Student: The target is a DUF7222 domain-containing protein from Ashivirus, possibly just one domain of it: MTDLYNALCDRFDDMDEIKDVAEYGCAAGVSGFIYSTELAEFFDKHEEEIEDELDALGYRFQDLVDTDEFYTMQEIKEKAVWVIVETFCHNKVDAAYDAA

The starting design is a 65-residue minibinder: PLTREERLERIAEEFREEYGARVGGRWDEIVAEAYRFVAENAPEDQAEKAFEQGLSLAYWEARRR

Where do they meet?

Tutor: Mostly along the binder's third helix. The target offers a hydrophobic patch including Phe43, Phe61 and Met73, a loop bearing Phe70, Tyr71 and Thr72, and an acidic stretch with Glu47, Glu51 and Asp55. All structures and binding outcomes here are computed, and none is measured.

Student: One candidate combines Y19L, Q46R, S56P and R63Y. The binder's Tyr19 and Ser56 touch the target's Met73, with Tyr19 also hydrogen-bonding to Lys77. Gln46 meets Phe70, and Arg63 forms salt bridges with Glu47 and Glu51. What is the impact on binding?

Tutor: Strongly negative, most likely. No reliable complex emerges. Proline may disrupt the third helix, and tyrosine lacks arginine's charge, but no single edit can be blamed.

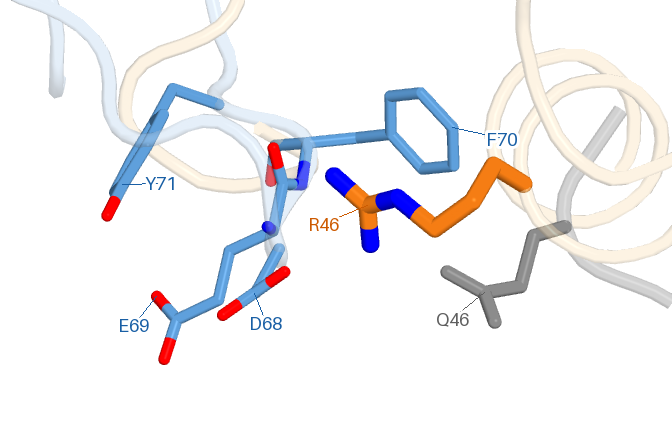
Q46R, laid onto the earlier pose, near the target's Glu69, Phe70 and Tyr71, with the old side chain gray, the new one orange and target residues blue. Each close-up shows one of several predicted models, with close polar atoms joined by dashes; the text goes by what most predictions agree on, which may be fewer bonds.

Student: How does S56A alone, at that contact with the target's Met73, change affinity?

Tutor: It probably raises it, so this becomes the working design. Ala56 still touches Met73, while the binder's Tyr59 and Trp60 gain contacts with the target's Glu47. Alanine favors helices and plausibly suits a nonpolar neighbor better than serine does.

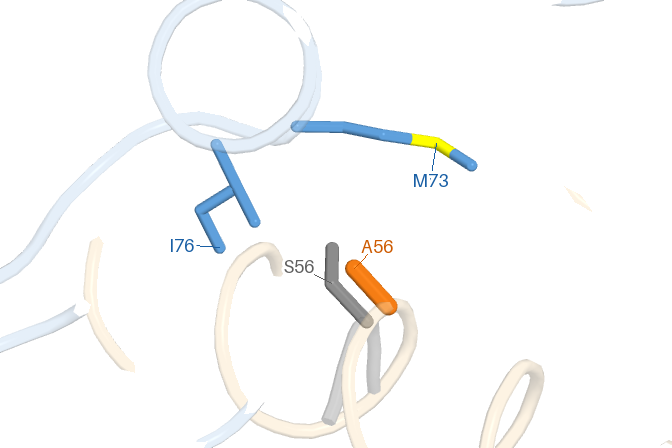
S56A beside the target's Met73 and Ile76.

Student: The binder's loop residue Ala42 touches the target's Phe70. Lys49 lies against residues 70 to 72, hydrogen-bonds to the Phe70 backbone and pairs with Glu75. Do A42V and K49G bring a gain in affinity?

Tutor: No, predicted affinity falls. Val42 keeps its contact, but Gly49 only grazes Phe70. Losing lysine's reach and charge is the likelier cause, though valine may contribute.

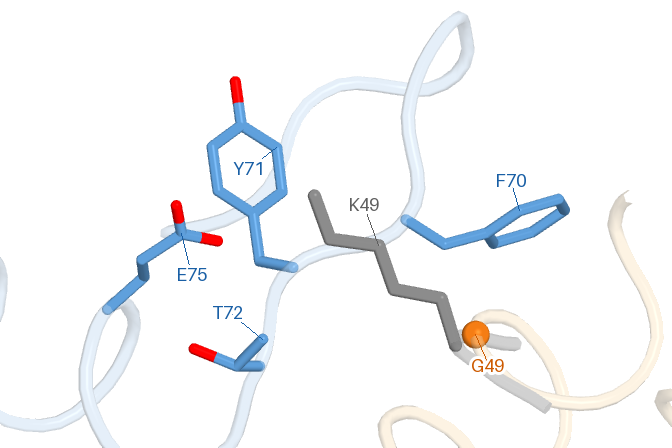
K49G with the target's Phe70, Tyr71, Thr72 and Glu75.

Student: Take Y19R, Q46F, W60I and R64K. Tyr19 and Gln46 sit as before. The binder's Trp60 covers the target's hydrophobic patch, and Arg64 pairs with Asp55 near the target's Arg60. Does this candidate bind less well than the working design?

Tutor: Yes, far less well in the prediction, with no dependable pose. Isoleucine may underfill the patch, and Arg19 could repel the target's Lys77, but these effects cannot be separated.

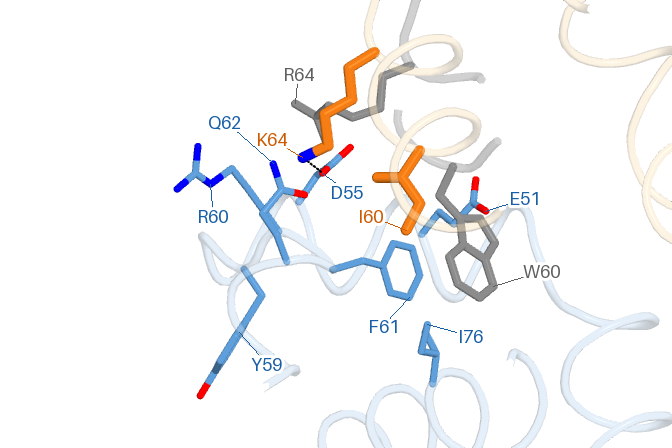
W60I and R64K near the target's Glu51, Asp55, Arg60, Phe61 and Ile76.

Student: What about F15Y, K49E, E52Q and Q53F? The binder's Phe15 touches the target's Met73, Lys49 pairs with Glu75, and Glu52 and Gln53 hydrogen-bond to the backbones of Met73 and Tyr71, respectively. Is this a downgrade?

Tutor: Yes, a predicted downgrade. Tyr15 keeps its contact and Gln52 bonds to Tyr71 instead. Phe53 adds nonpolar contacts but loses its hydrogen bond, and Glu49 cannot pair with Glu75. Extra packing may not repay those losses.

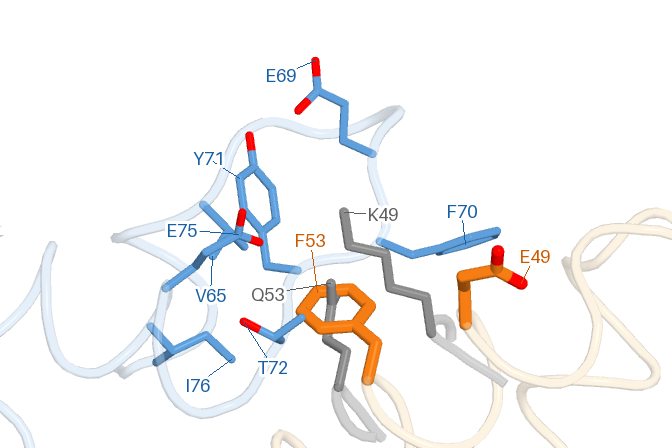
Q53F and K49E among the target's Val65, Phe70, Tyr71, Glu75 and Ile76.

Student: Evaluate Q46Y with R64D, which alter the binder's Gln46, on the target's Phe70, and Arg64, paired with Asp55.

Tutor: This candidate probably underperforms the working design. Tyr46 still meets Phe70, but Asp64 makes no lasting contact. The binder's Arg65 takes over Asp55, while Tyr59 loses packing. The charge reversal may shift this end of the helix.

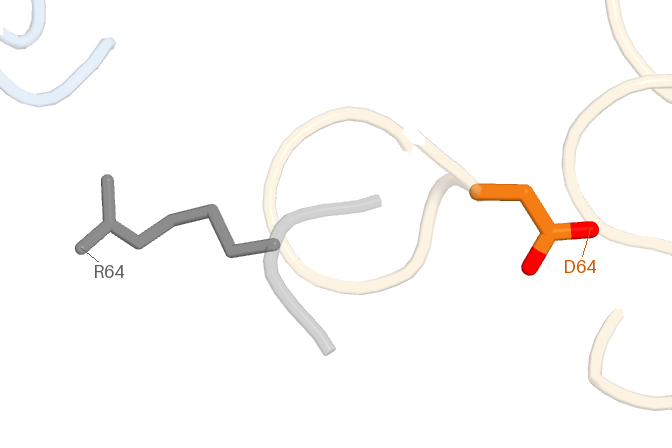
R64D, with the old binder laid onto the new pose and no target residue close enough to draw.

Student: The binder's Arg22, in the first helix, pairs with the target's Glu47, and Arg63 with Glu47 and Glu51. How would you describe the impact of R22K with R63E?

Tutor: Very negative, most likely. Lys22 keeps its salt bridge, whereas Glu63 brings a negative charge up to both glutamates. Repulsion is the natural suspect.

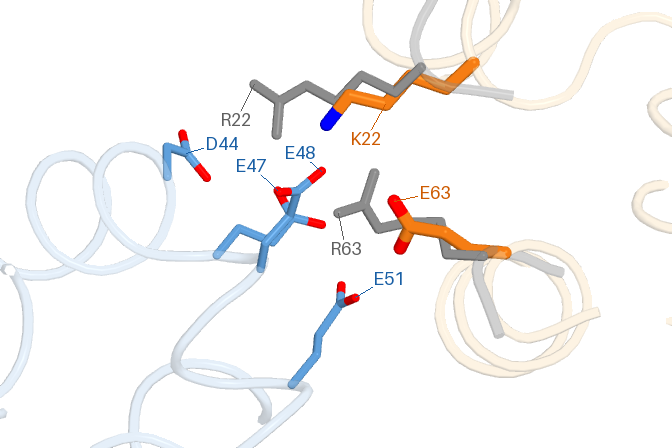
R63E and R22K facing the target's Asp44, Glu47, Glu48 and Glu51.

Student: And how does R22K, at that Glu47 salt bridge, change affinity when joined by A50F? The binder's Ala50 rests against the target's Phe70.

Tutor: The pair probably lowers it sharply, and no convincing pose remains. Since Lys22 can reach Glu47 in the previous candidate, crowding by Phe50 seems likelier, though neither edit appears alone.

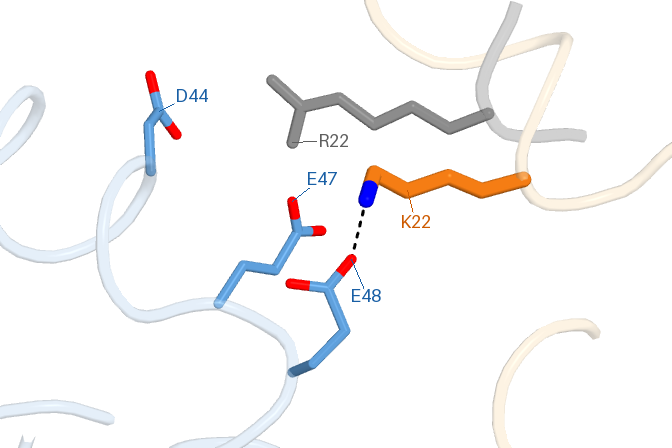
R22K near the target's Asp44, Glu47 and Glu48.

Student: The binder's Leu57 lies against the target's Phe61 and Gln62. Is L57A a gain-of-affinity edit?

Tutor: No, it greatly reduces predicted affinity. Ala57 reaches only Phe61, and the binder's Ala56 and Trp60 lose Met73 and Phe43, respectively. Leucine's bulk apparently helps seat the whole helix.

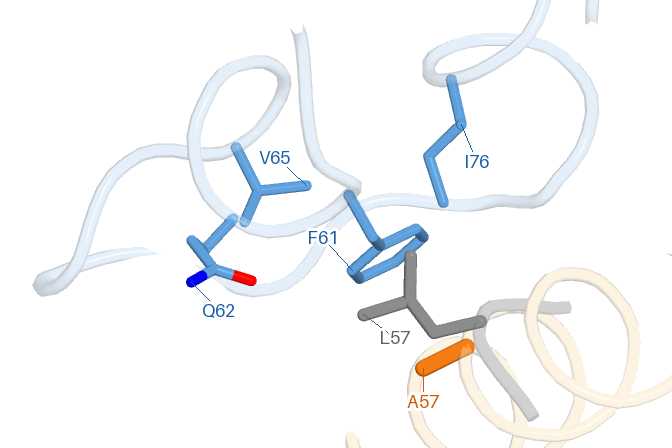
L57A beside the target's Phe61, Gln62, Val65 and Ile76.

Student: With R22L alone, replacing the arginine paired with the target's Glu47, does the candidate bind less well?

Tutor: Yes, it is expected to. Leu22 makes no steady contact, and the binder's Tyr59 and Arg63 lose packing against Glu47. A long, positive side chain seems to help organize this acidic edge.

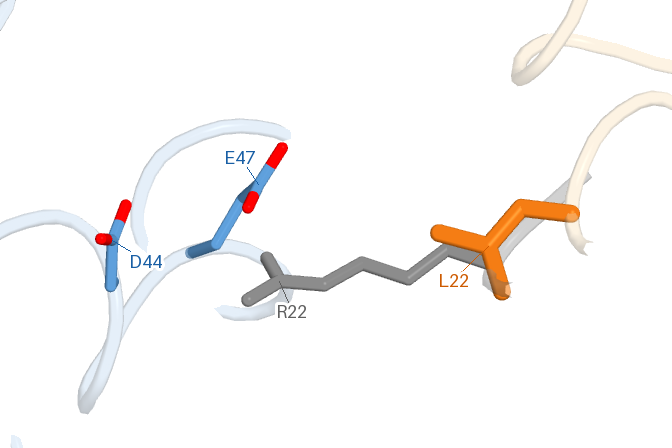
R22L near the target's Asp44 and Glu47.

Student: Consider Q53T with W60F. The binder's Gln53 touches the target's Val65 and Phe70 and bonds to the Tyr71 backbone. Trp60 spans the hydrophobic patch and hydrogen-bonds to Glu47. Should we consider this a downgrade?

Tutor: No, a predicted upgrade, and the new working design. Thr53 keeps a hydrogen bond to Tyr71 and adds one between the backbones. Phe60 gives up Glu47 and Lys77 but still covers the patch. Smaller side chains may let the helix settle closer, though either edit could be responsible.

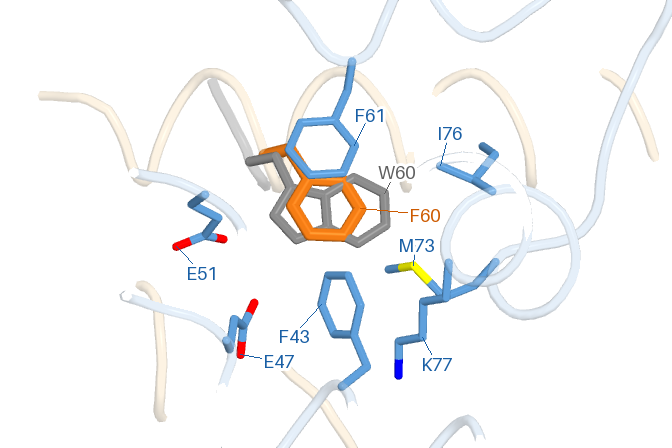
W60F among the target's Phe43, Glu47, Glu51, Phe61, Met73, Ile76 and Lys77.

Student: Evaluate E33R, in the binder's second helix, where Glu33 has no regular contact with the target.

Tutor: It probably matches the working design and is not kept. Arg33 also stays clear, so added positive charge seems to do little here.

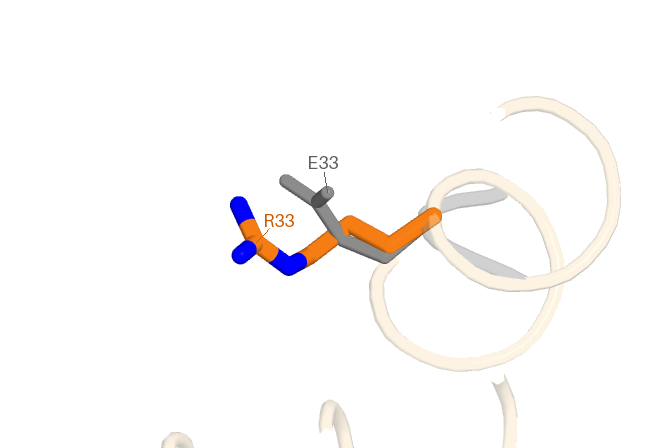
E33R, with no target residue close enough to draw.

Student: The binder's Arg22 now pairs with the target's Asp44 and Glu47, and Phe60 covers the patch. What is the impact of R22V with F60V?

Tutor: Severely negative, most likely, with no trustworthy pose. Valine supplies neither the charge at 22 nor the broad ring at 60, and both losses may matter.

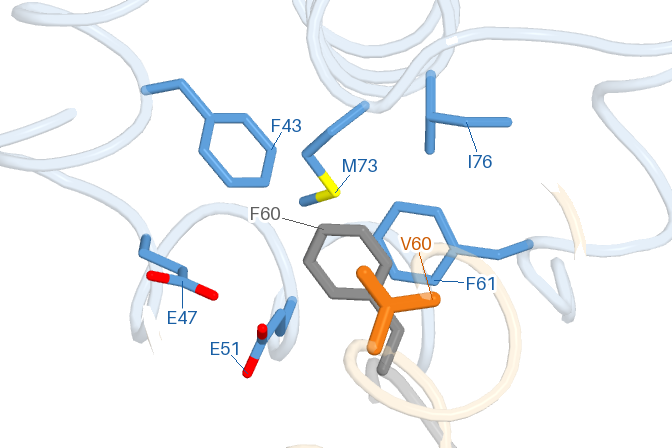
F60V among the target's Phe43, Glu51, Phe61, Met73 and Ile76.

Student: How do R4L, I11V, R26L and I30V change affinity? These positions in the binder's first two helices make no steady target contact.

Tutor: They probably raise it, and all four enter the working design. The new residues also stay off the target, and Phe60 even loses its contact with the target's Ile76. The contacts do not explain the gain.

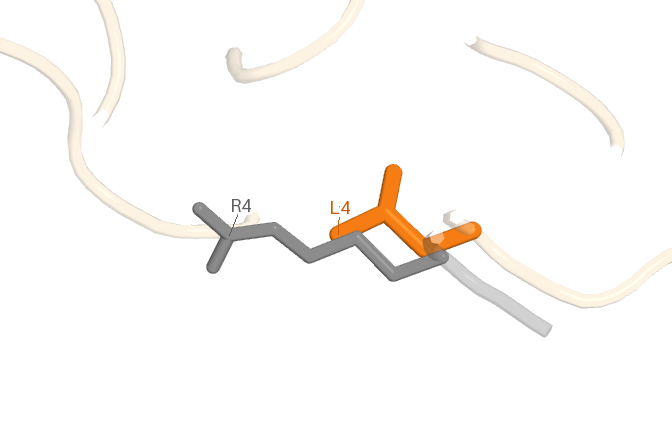
R4L, with no target residue close enough to draw.

Student: The binder's loop residue Pro43 touches the target's Phe70. Does P43Y improve affinity?

Tutor: No, predicted affinity is about unchanged, so proline stays. Tyr43 loses the contact, suggesting that it contributes little.

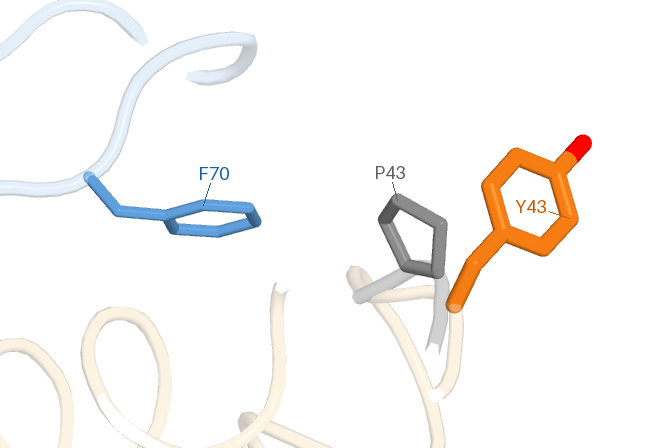
P43Y near the target's Phe70.

Student: Take Y35L, Q46E, E52Q and T53F. The binder's Tyr35 is off the interface, Gln46 touches the target's Phe70, Glu52 touches Thr72 and bonds to the Met73 backbone, and Thr53 bonds to Tyr71. Does this candidate bind less well?

Tutor: Yes, far less well by prediction. Leu35 stays clear and Glu46 keeps Phe70, but Gln52 disengages, Phe53 trades hydrogen bonds for packing, and Lys49 loses the target's Glu75. Polar anchoring to this loop again seems valuable, although no edit is isolated.

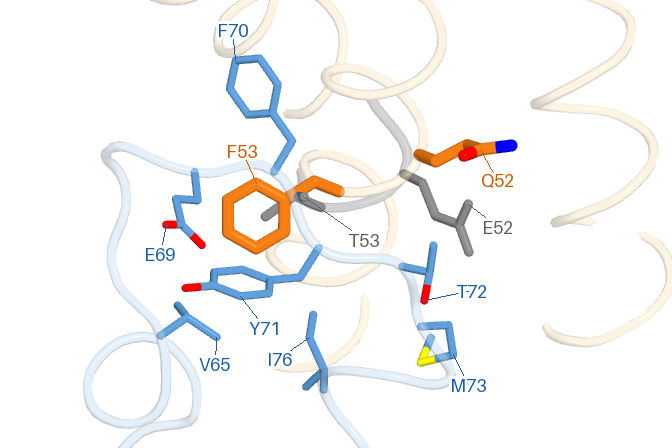
T53F and E52Q near the target's Val65, Phe70, Tyr71, Thr72 and Met73.

Student: Is T3S a downgrade? Thr3, near the binder's N-terminus, has no steady target contact.

Tutor: No, essentially a lateral move in the prediction, and it is not kept. Ser3 is a similar residue and likewise stays off the target.

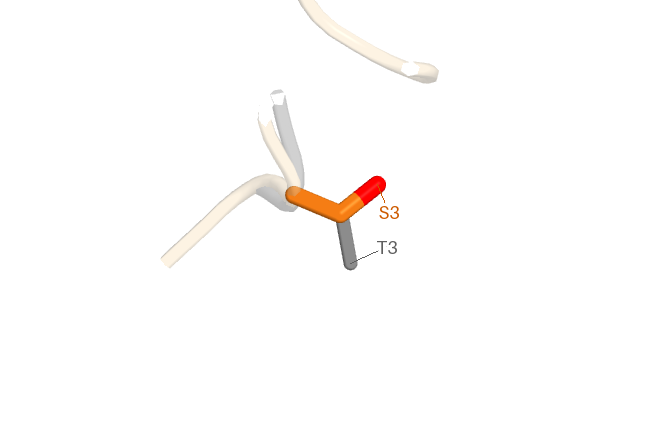
T3S, with no target residue close enough to draw.

Student: Which design comes out best overall?

Tutor: The one carrying S56A, Q53T, W60F, R4L, I11V, R26L and I30V. It has a confidently modelled interface and is predicted to bind far better than the start: PLTLEERLERVAEEFREEYGARVGGLWDEVVAEAYRFVAENAPEDQAEKAFETGLALAYFEARRR

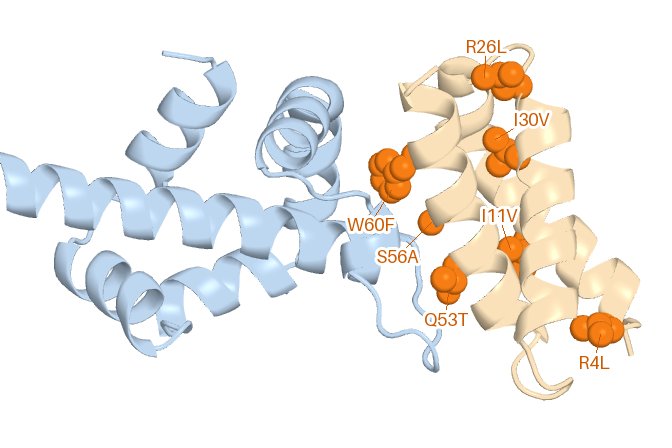
The final complex, with the target pale blue, the binder pale orange and side chains that differ from the start as orange spheres.

Student: So what does this target want from a binder?

Tutor: The predictions favor a nonpolar center on the binder's third helix: alanine at 56 against the target's Met73, leucine at 57 against Phe61, and an aromatic ring at 60 over Phe43, Phe61 and Met73. The binder's Phe15 and Tyr19, changed only in combinations, also cover Met73.

On one side, they favor arginines at 22, 63 and 64 facing the target's Asp44, Glu47, Glu51 and Asp55. On the other, they favor Lys49 paired with Glu75, a small Ala50 against Phe70, and Glu52 and Thr53 hydrogen-bonding to the target's backbone.

They argue against shrinking Leu57 or making 22 nonpolar. With less certainty, because those edits come in groups, they also disfavor acids at 49, 63 or 64, glycine at 49, bulky rings at 50 or 53, proline at 56, and branched aliphatic side chains at 60.